The starting design was an 88-residue helical minibinder that sat with its second and third helices against the bacterial divalent-cation tolerance protein CutA.

Target sequence: MRDAFWVYVTAENEAEAKLIAKTVVEERLAACANLLGGIQSIYWWEGKVCEGEEVALVLKTSNARKTELIDRIKQLHSYDCPCIVCLPIADGNPGFLSWIAAETS

Starting design: NEREELKKQLKSQMAEAKKILKKLKKMEPSEGVEKLFKKAEQLFKRVDEAMEKAKDPNYPDEDLELHVEYFPTIIKRIKKRLERLEQQ

Modelled complex:
Amino acid sequence: MRDAFWVYVTAENEAEAKLIAKTVVEERLAACANLLGGIQSIYWWEGKVCEGEEVALVLKTSNARKTELIDRIKQLHSYDCPCIVCLPIADGNPGFLSWIAAETS
Amino acid sequence: NEREELKKQLKSQMAEAKKILKKLKKMEPSEGVEKLFKKAEQLFKRVDEAMEKAKDPNYPDEDLELHVEYFPTIIKRIKKRLERLEQQ
Repeated sequence: MRDAFWVYVTAENEAEAKLIAKTVVEERLAACANLLGGIQSIYWWEGKVCEGEEVALVLKTSNARKTELIDRIKQLHSYDCPCIVCLPIADGNPGFLSWIAAETS
Repeated sequence: NEREELKKQLKSQMAEAKKILKKLKKMEPSEGVEKLFKKAEQLFKRVDEAMEKAKDPNYPDEDLELHVEYFPTIIKRIKKRLERLEQQ
């Protein structure tokens, strides 16, 4: 079912990731958030390959809230162009997928 | 007196947001200045909201601390952009 989305977000540090996660879950824009911890990033910036440390998190939300969730994360995020990418959940535990829809309705 | 220290930090963060807004108001208008002004206004609003939550003794210290730890990230990025605009 294409009603649920796995949303991957990277943030500058743990405080930012946690603030974003708590805010969007409290506002019912996401059903839950998983804070994955620190990551090392390798990326292109201004013609160079750069390295840095970030924090990753995953949110689960419904199709109904997806656009609003993205907009809200952009408002909270320190980056000008934050990594916020949505992957449709193709299949899974039906009770859990139904729970995502229920908590974001 | 951990909560009072958090309140002091919020007051300092609000003062920084006000200084940034004052500097931006004095600069020549541009798309970059206007965009940064909106970002600084959002920062001020959120710090003000956190200060209001801090007045409620039932609001958890842990949640207040999270805000205090979050705001410097935003402030640092805004200051960096402001410095770049001032160099024009």

Helix 3 made most of the contacts. Binder E62 and D63 formed salt bridges with target K18 and K22, respectively, while binder L66, H67 and Y70 gathered around target L19. Farther along, binder T73, I74 and R77 met the target loops bearing E12, N13, S78 and Y79. From helix 2, binder K39 and R46 hydrogen-bonded to the target backbone at H77 and Q75. All structures and binding effects described here were computed, and none was tested by experiment.

The first candidate, D63K, was predicted to bind more weakly than the starting design. Reversing the charge exchanged a salt bridge with target K22 for one with target E26, and binder L66 lost its contact with target A15. The new pairing apparently did not repay those losses.

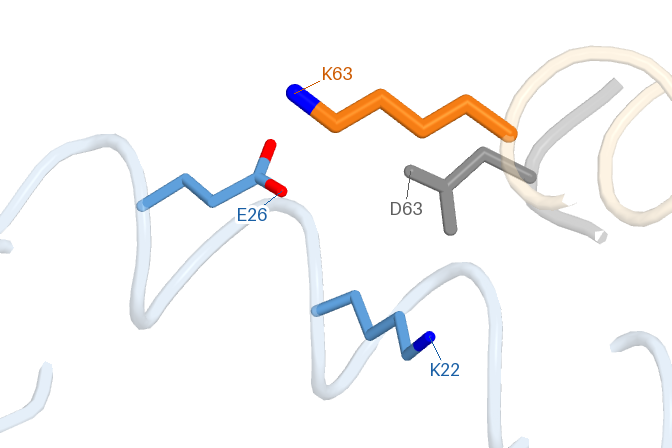
D63K beside target K22 and E26, with the old side chain in gray, the new one in orange and target residues in blue. Here and below, any dashes link polar atoms that lie close in one sampled model; the discussion ignores those that don't recur across predictions.

Modeling placed Q42I about level with the starting design. On helix 2, isoleucine rested against target Q75, which glutamine had only grazed, and binder R81 settled against target D80. These contacts brought no clear benefit, and the substitution was set aside.

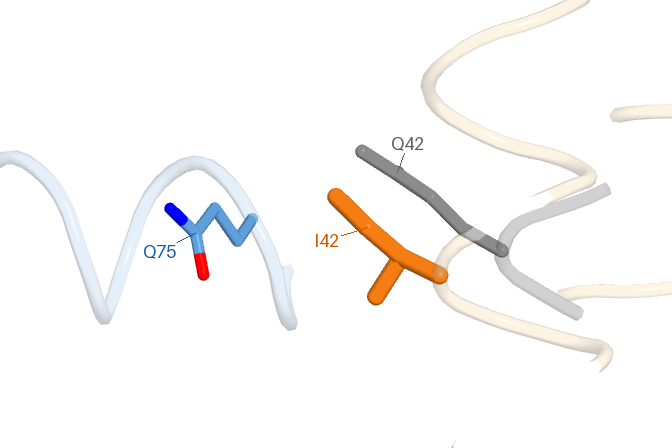
Q42I beside target Q75.

Following L66F, R77P and R81V, predicted binding was greatly impaired, and the binder could not be placed reliably. Binder L66 had nestled among target A15, K18 and L19, R77 had paired with target E12, and R81 had skimmed target D80. Proline may have disrupted helix 3, or phenylalanine may have crowded its site, but the effects could not be separated.

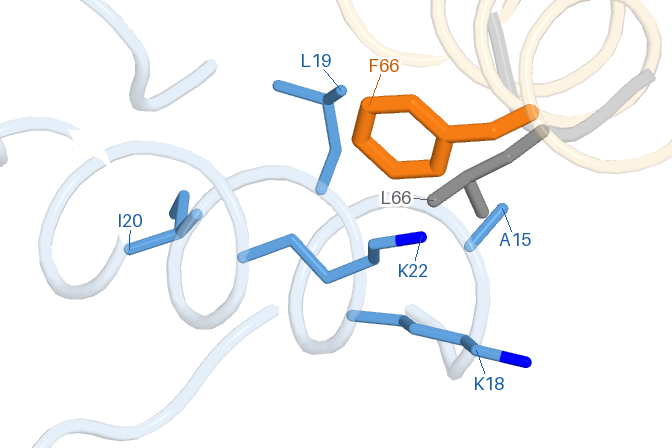
L66F laid onto the earlier pose, among target A15, K18, L19 and K22.

A candidate combining R46F, D63V and E69Q was expected to bind far more weakly than the starting design and had no dependable pose. It removed the side chains that bonded to the target's Q75 backbone and paired with its K22. Those losses were likelier causes than the change at binder E69, which had hardly reached target A15.

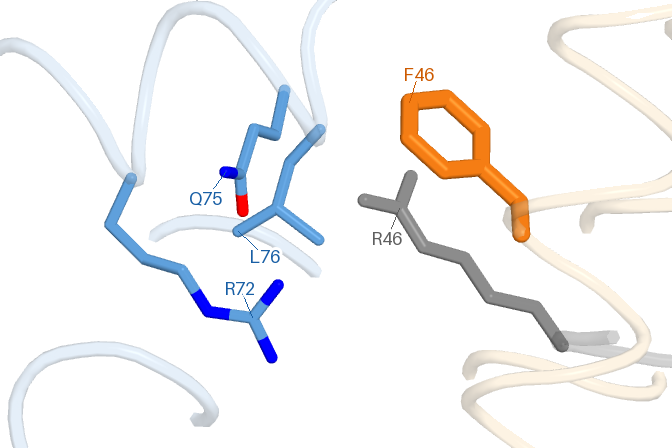
R46F near target R72, Q75 and L76.

The prediction for T73K put it far below the starting design, with no trustworthy placement. Threonine had lain against target E12 and hydrogen-bonded to target N13. Despite the nearby negative charge, a long lysine probably could not reproduce that close polar fit.

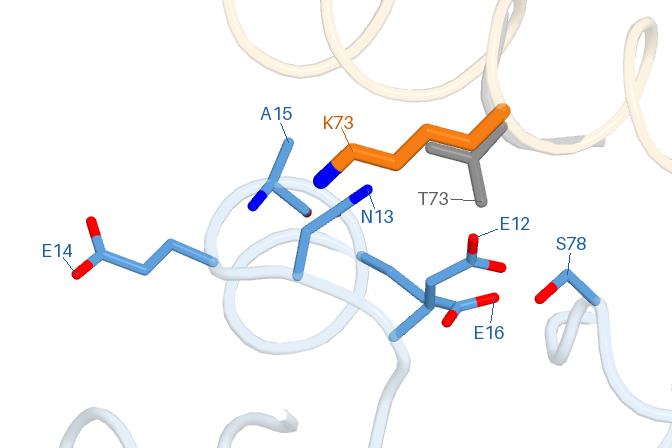
T73K laid onto the earlier pose, near target E12, N13 and E16.

With Q42M, D63A and L66V, the modeled complex showed impaired binding. Methionine contacted target Q75 and binder R81 met target D80, but alanine gave up the salt bridge to target K22. Valine touched target K22 in place of A15, and binder H67 lost target L19. The losses along helix 3 seemed to outweigh the gains.

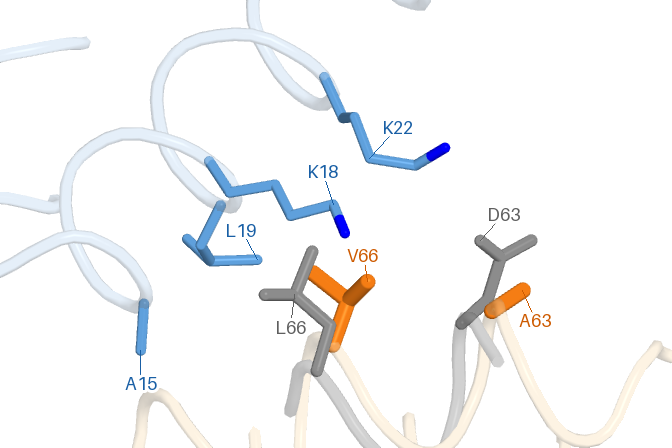
L66V and D63A beside target A15, K18, L19 and K22.

The R81K candidate was predicted to bind about as strongly as the starting design. Lysine turned a marginal contact with target D80 into a salt bridge, while binder K39 lost its hydrogen bond to the backbone of target H77. The two changes may have canceled, and arginine was retained.

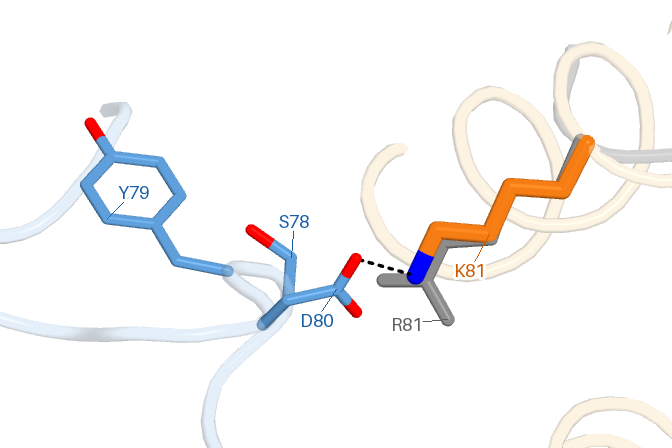
R81K near target S78, Y79 and D80.

Modeling placed Q42F above the starting design, making it the current lead. Phenylalanine lay against target Q75, and binder R81 gained contact with target D80. Isoleucine had produced the same contacts without a clear gain, so contacts alone did not explain the difference. The broad, flat ring may have covered the target's glutamine more fully.

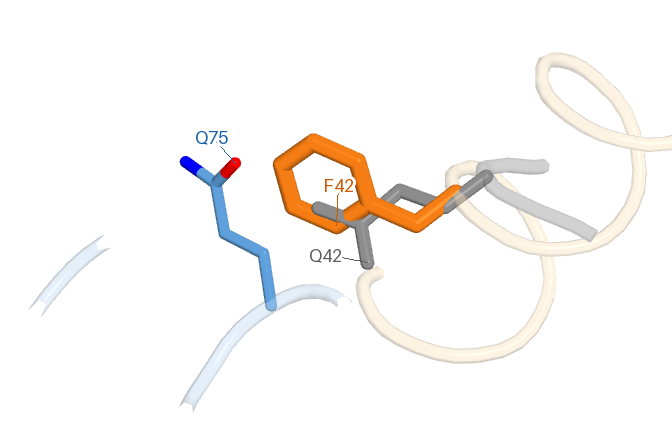
Q42F beside target Q75.

After L66I was added to the current lead, predicted binding weakened. Isoleucine kept target K18 and L19 but traded A15 for K22, and binder R81 left target D80. Isoleucine is as large as leucine but branches closer to the backbone, suggesting that shape mattered here.

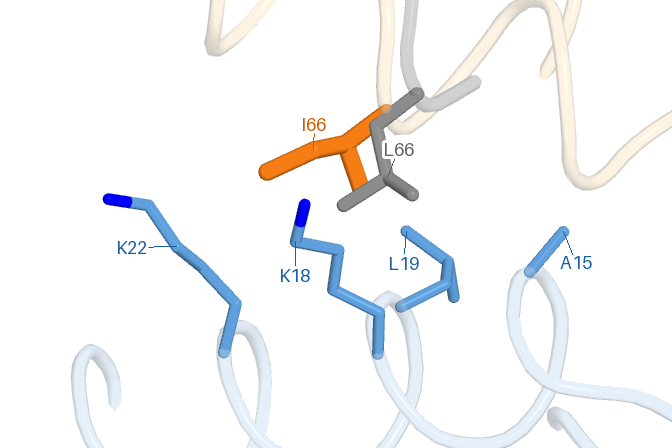
L66I among target A15, K18, L19 and K22.

The next candidate, L66V, was expected to bind more weakly than the current lead. Valine, also branched near the backbone, made the same trade of target A15 for K22. This supported the idea that leucine's reach toward A15 was useful, although its greater preference for helices may also have counted.

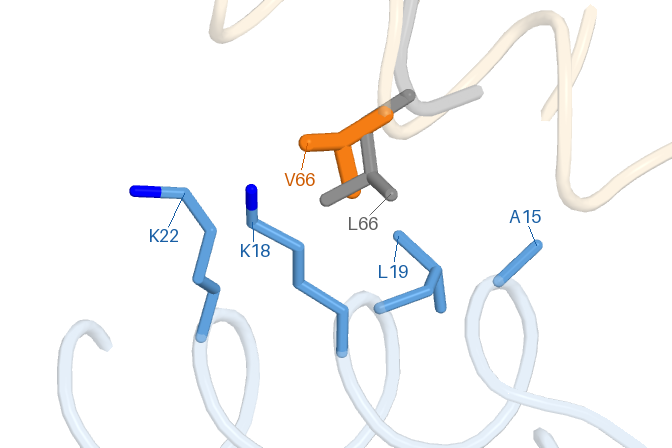
L66V among target A15, K18, L19 and K22.

Computed binding for K35R, L66A and R77Q together fell below the current lead. Arginine preserved the salt bridge from binder position 35 to target D80. Glutamine stayed against target S78 and Y79, with a hydrogen bond replacing the salt bridge to target E12. Binder K76 picked up that bridge, and binder T73 reached target E16. Alanine, however, kept only a faint touch on target L19, making the lost leucine packing a plausible cause.

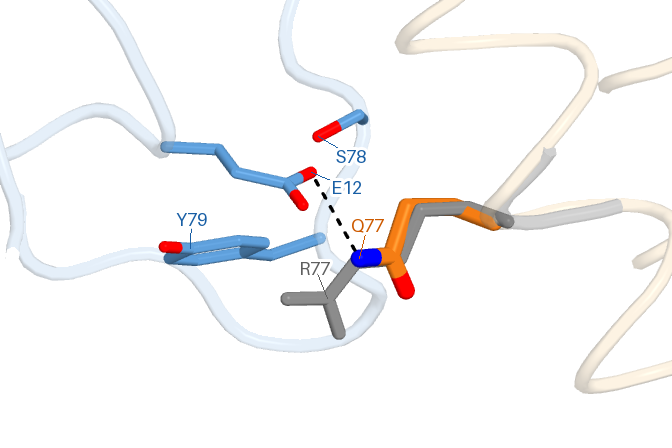
R77Q beside target E12, S78 and Y79.

Following Y70W, the complex showed a large drop in predicted binding. Tryptophan still covered target E16 and L19 and also leaned on target L76, but tyrosine's hydrogen bond to the L76 backbone was gone. A larger ring apparently could not stand in for a well-placed hydroxyl.

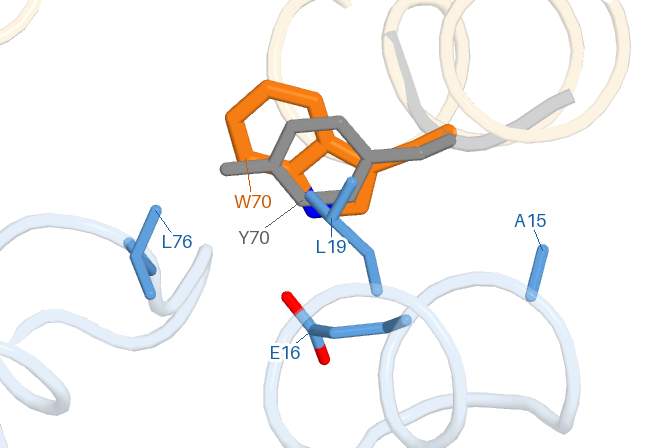
Y70W among target A15, E16, L19 and L76.

A candidate carrying N1S, E49K and R77D was predicted to bind far more weakly than the current lead, and its position on the target was uncertain. Neither binder N1 nor E49 had made steady contact. Aspartate put a negative charge where arginine had paired with target E12, so repulsion was a reasonable, though unisolated, explanation.

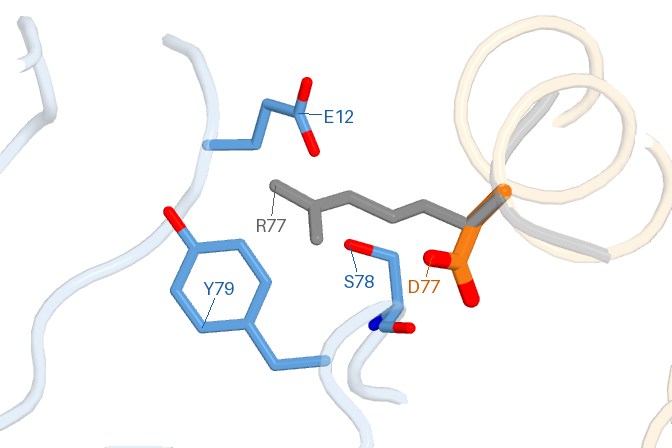
R77D laid onto the earlier pose, near target E12, S78 and Y79.

Modeling put Y70V far below the current lead. Valine touched target A15 and L19 but lost target E16 and the hydrogen bond to the target's L76 backbone, which binder R46 now made instead. Binder H67 also lost target L19, and binder K39 lost a backbone bond to target K74. Both the reach and the hydroxyl of tyrosine appeared to matter.

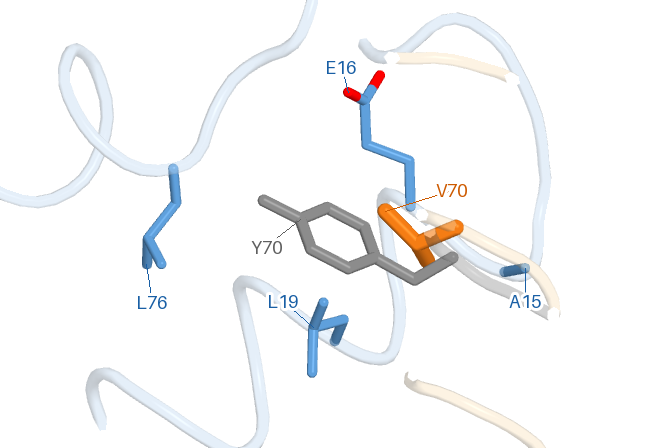
Y70V among target A15, E16, L19 and L76.

With R46M, predicted binding improved, and the substitution joined Q42F in the current lead. Arginine had held a positive charge close to target R72, whereas methionine packed against target L76. A flexible, neutral side chain probably relieved repulsion while suiting the hydrophobic neighbor.

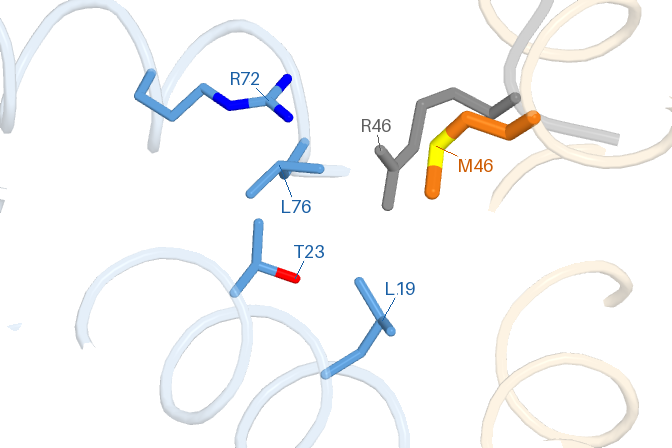
R46M near target L19, T23, R72 and L76.

The combination of D63L, R77E and R81L was expected to bind far more weakly than the current lead and yielded no reliable arrangement. The replaced residues had formed salt bridges with target K22, E12 and D80, respectively. Removing these along helix 3, while setting glutamate near target E12, likely spoiled the charge match.

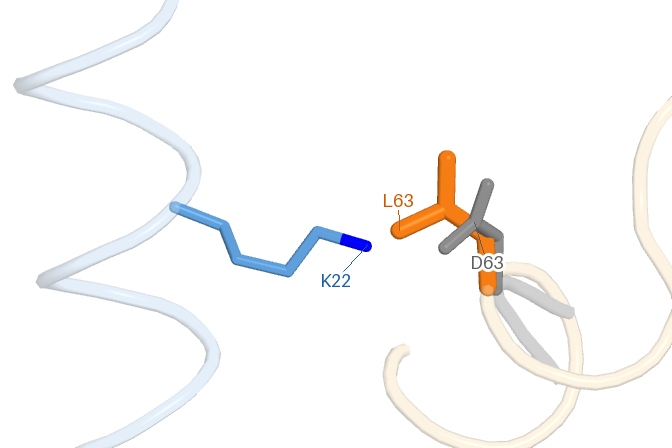
D63L laid onto the earlier pose, beside target K22.

The prediction for M46F, L66D and R77I placed that candidate below the current lead. Phenylalanine reached target L19 as well as L76. Aspartate paired with target K18 and K22 but abandoned A15 and L19, and isoleucine kept target S78 while losing E12 and Y79. Binder E62 gained a bridge to target K18, while binder D63 came near the like-charged target E26. New salt bridges seemingly could not offset the combined losses.

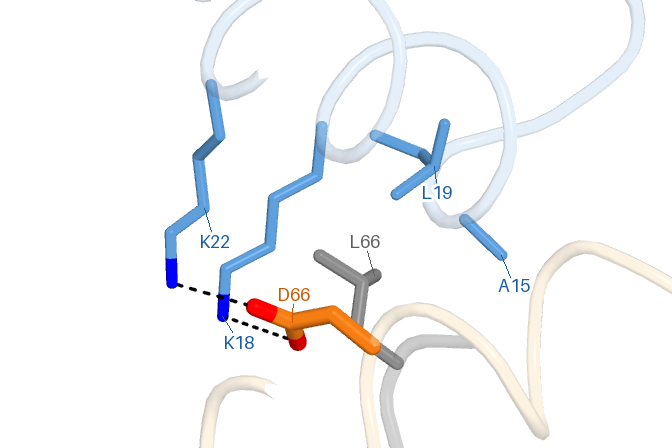
L66D among target A15, K18, L19 and K22.

Following E69A, I74V and R77F, the modeled complex showed improved binding, and all three passed into the current lead. Alanine, like glutamate before it, only brushed target A15, and valine loosened the contact with target S78. Phenylalanine lay across target E12, S78 and Y79, while binder K76 took over the salt bridge to E12. Aromatic packing with the charge pairing preserved may have helped, but no substitution could be credited alone.

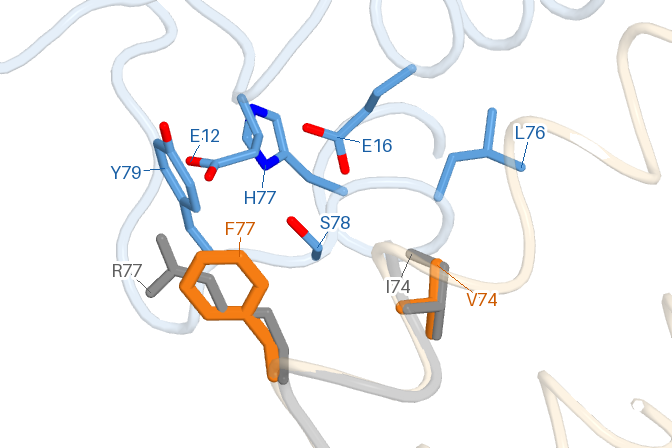
R77F and I74V near target E12, L76, S78 and Y79.

The Y70R candidate was predicted to bind far more weakly than the current lead, with no credible pose. A flexible, charged arginine probably could not replace tyrosine's ring against target E16 and L19 or hold its hydrogen bond to the backbone of target L76.

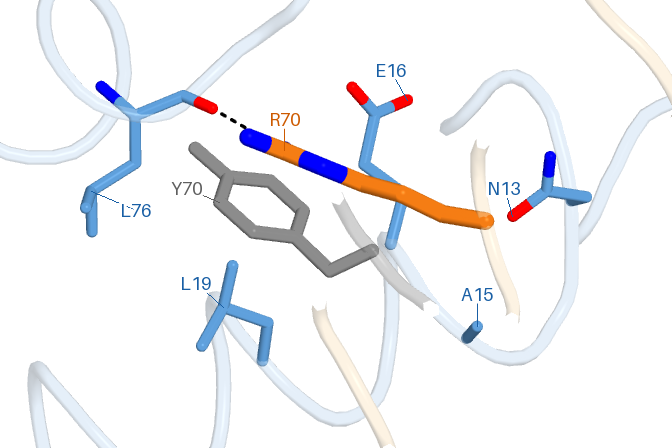
Y70R laid onto the earlier pose, near target E16, L19 and L76.

The best design overall carried Q42F, R46M, E69A, I74V and R77F. It was predicted to bind far better than the starting design, and its interface was modeled with confidence.

Final design: NEREELKKQLKSQMAEAKKILKKLKKMEPSEGVEKLFKKAEFLFKMVDEAMEKAKDPNYPDEDLELHVAYFPTVIKFIKKRLERLEQQ

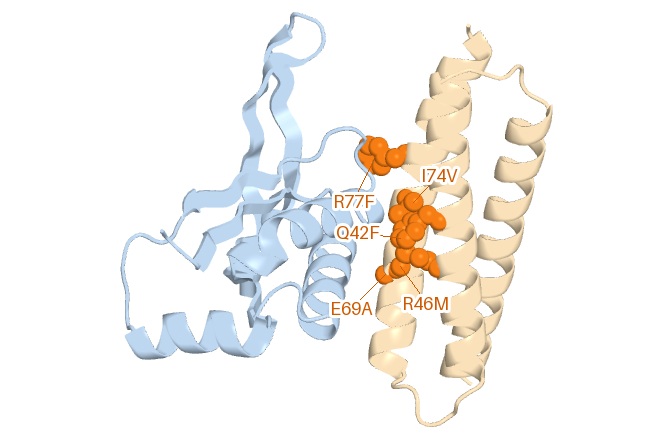
The final complex, with the target in pale blue, the binder in pale orange and side chains that differ from the start as orange spheres.

On this face of CutA, the predictions favored a binder centered on L66 and Y70, with H67 alongside: leucine against target A15, K18 and L19, and tyrosine bonded to the backbone of target L76. They preferred threonine to lysine at binder position 73, beside target N13. On helix 2 they favored phenylalanine at 42 over target Q75 and neutral methionine at 46 against target L76. Phenylalanine at binder position 77 suited the target's S78 and Y79 loop, at least in company with binder A69 and V74.

Around that center, the favored design paired binder D63 with target K22, binder K76 with target E12, binder K35 and R81 with target D80, and binder R84 with target E46, while binder K39 held the target backbone. The predictions argued against replacing binder Y70, shortening or rebranching L66, and placing positive charge at binder positions 46, 63 or 73. Proline and acidic residues at binder position 77 also looked unfavorable, though they were seen only alongside other substitutions.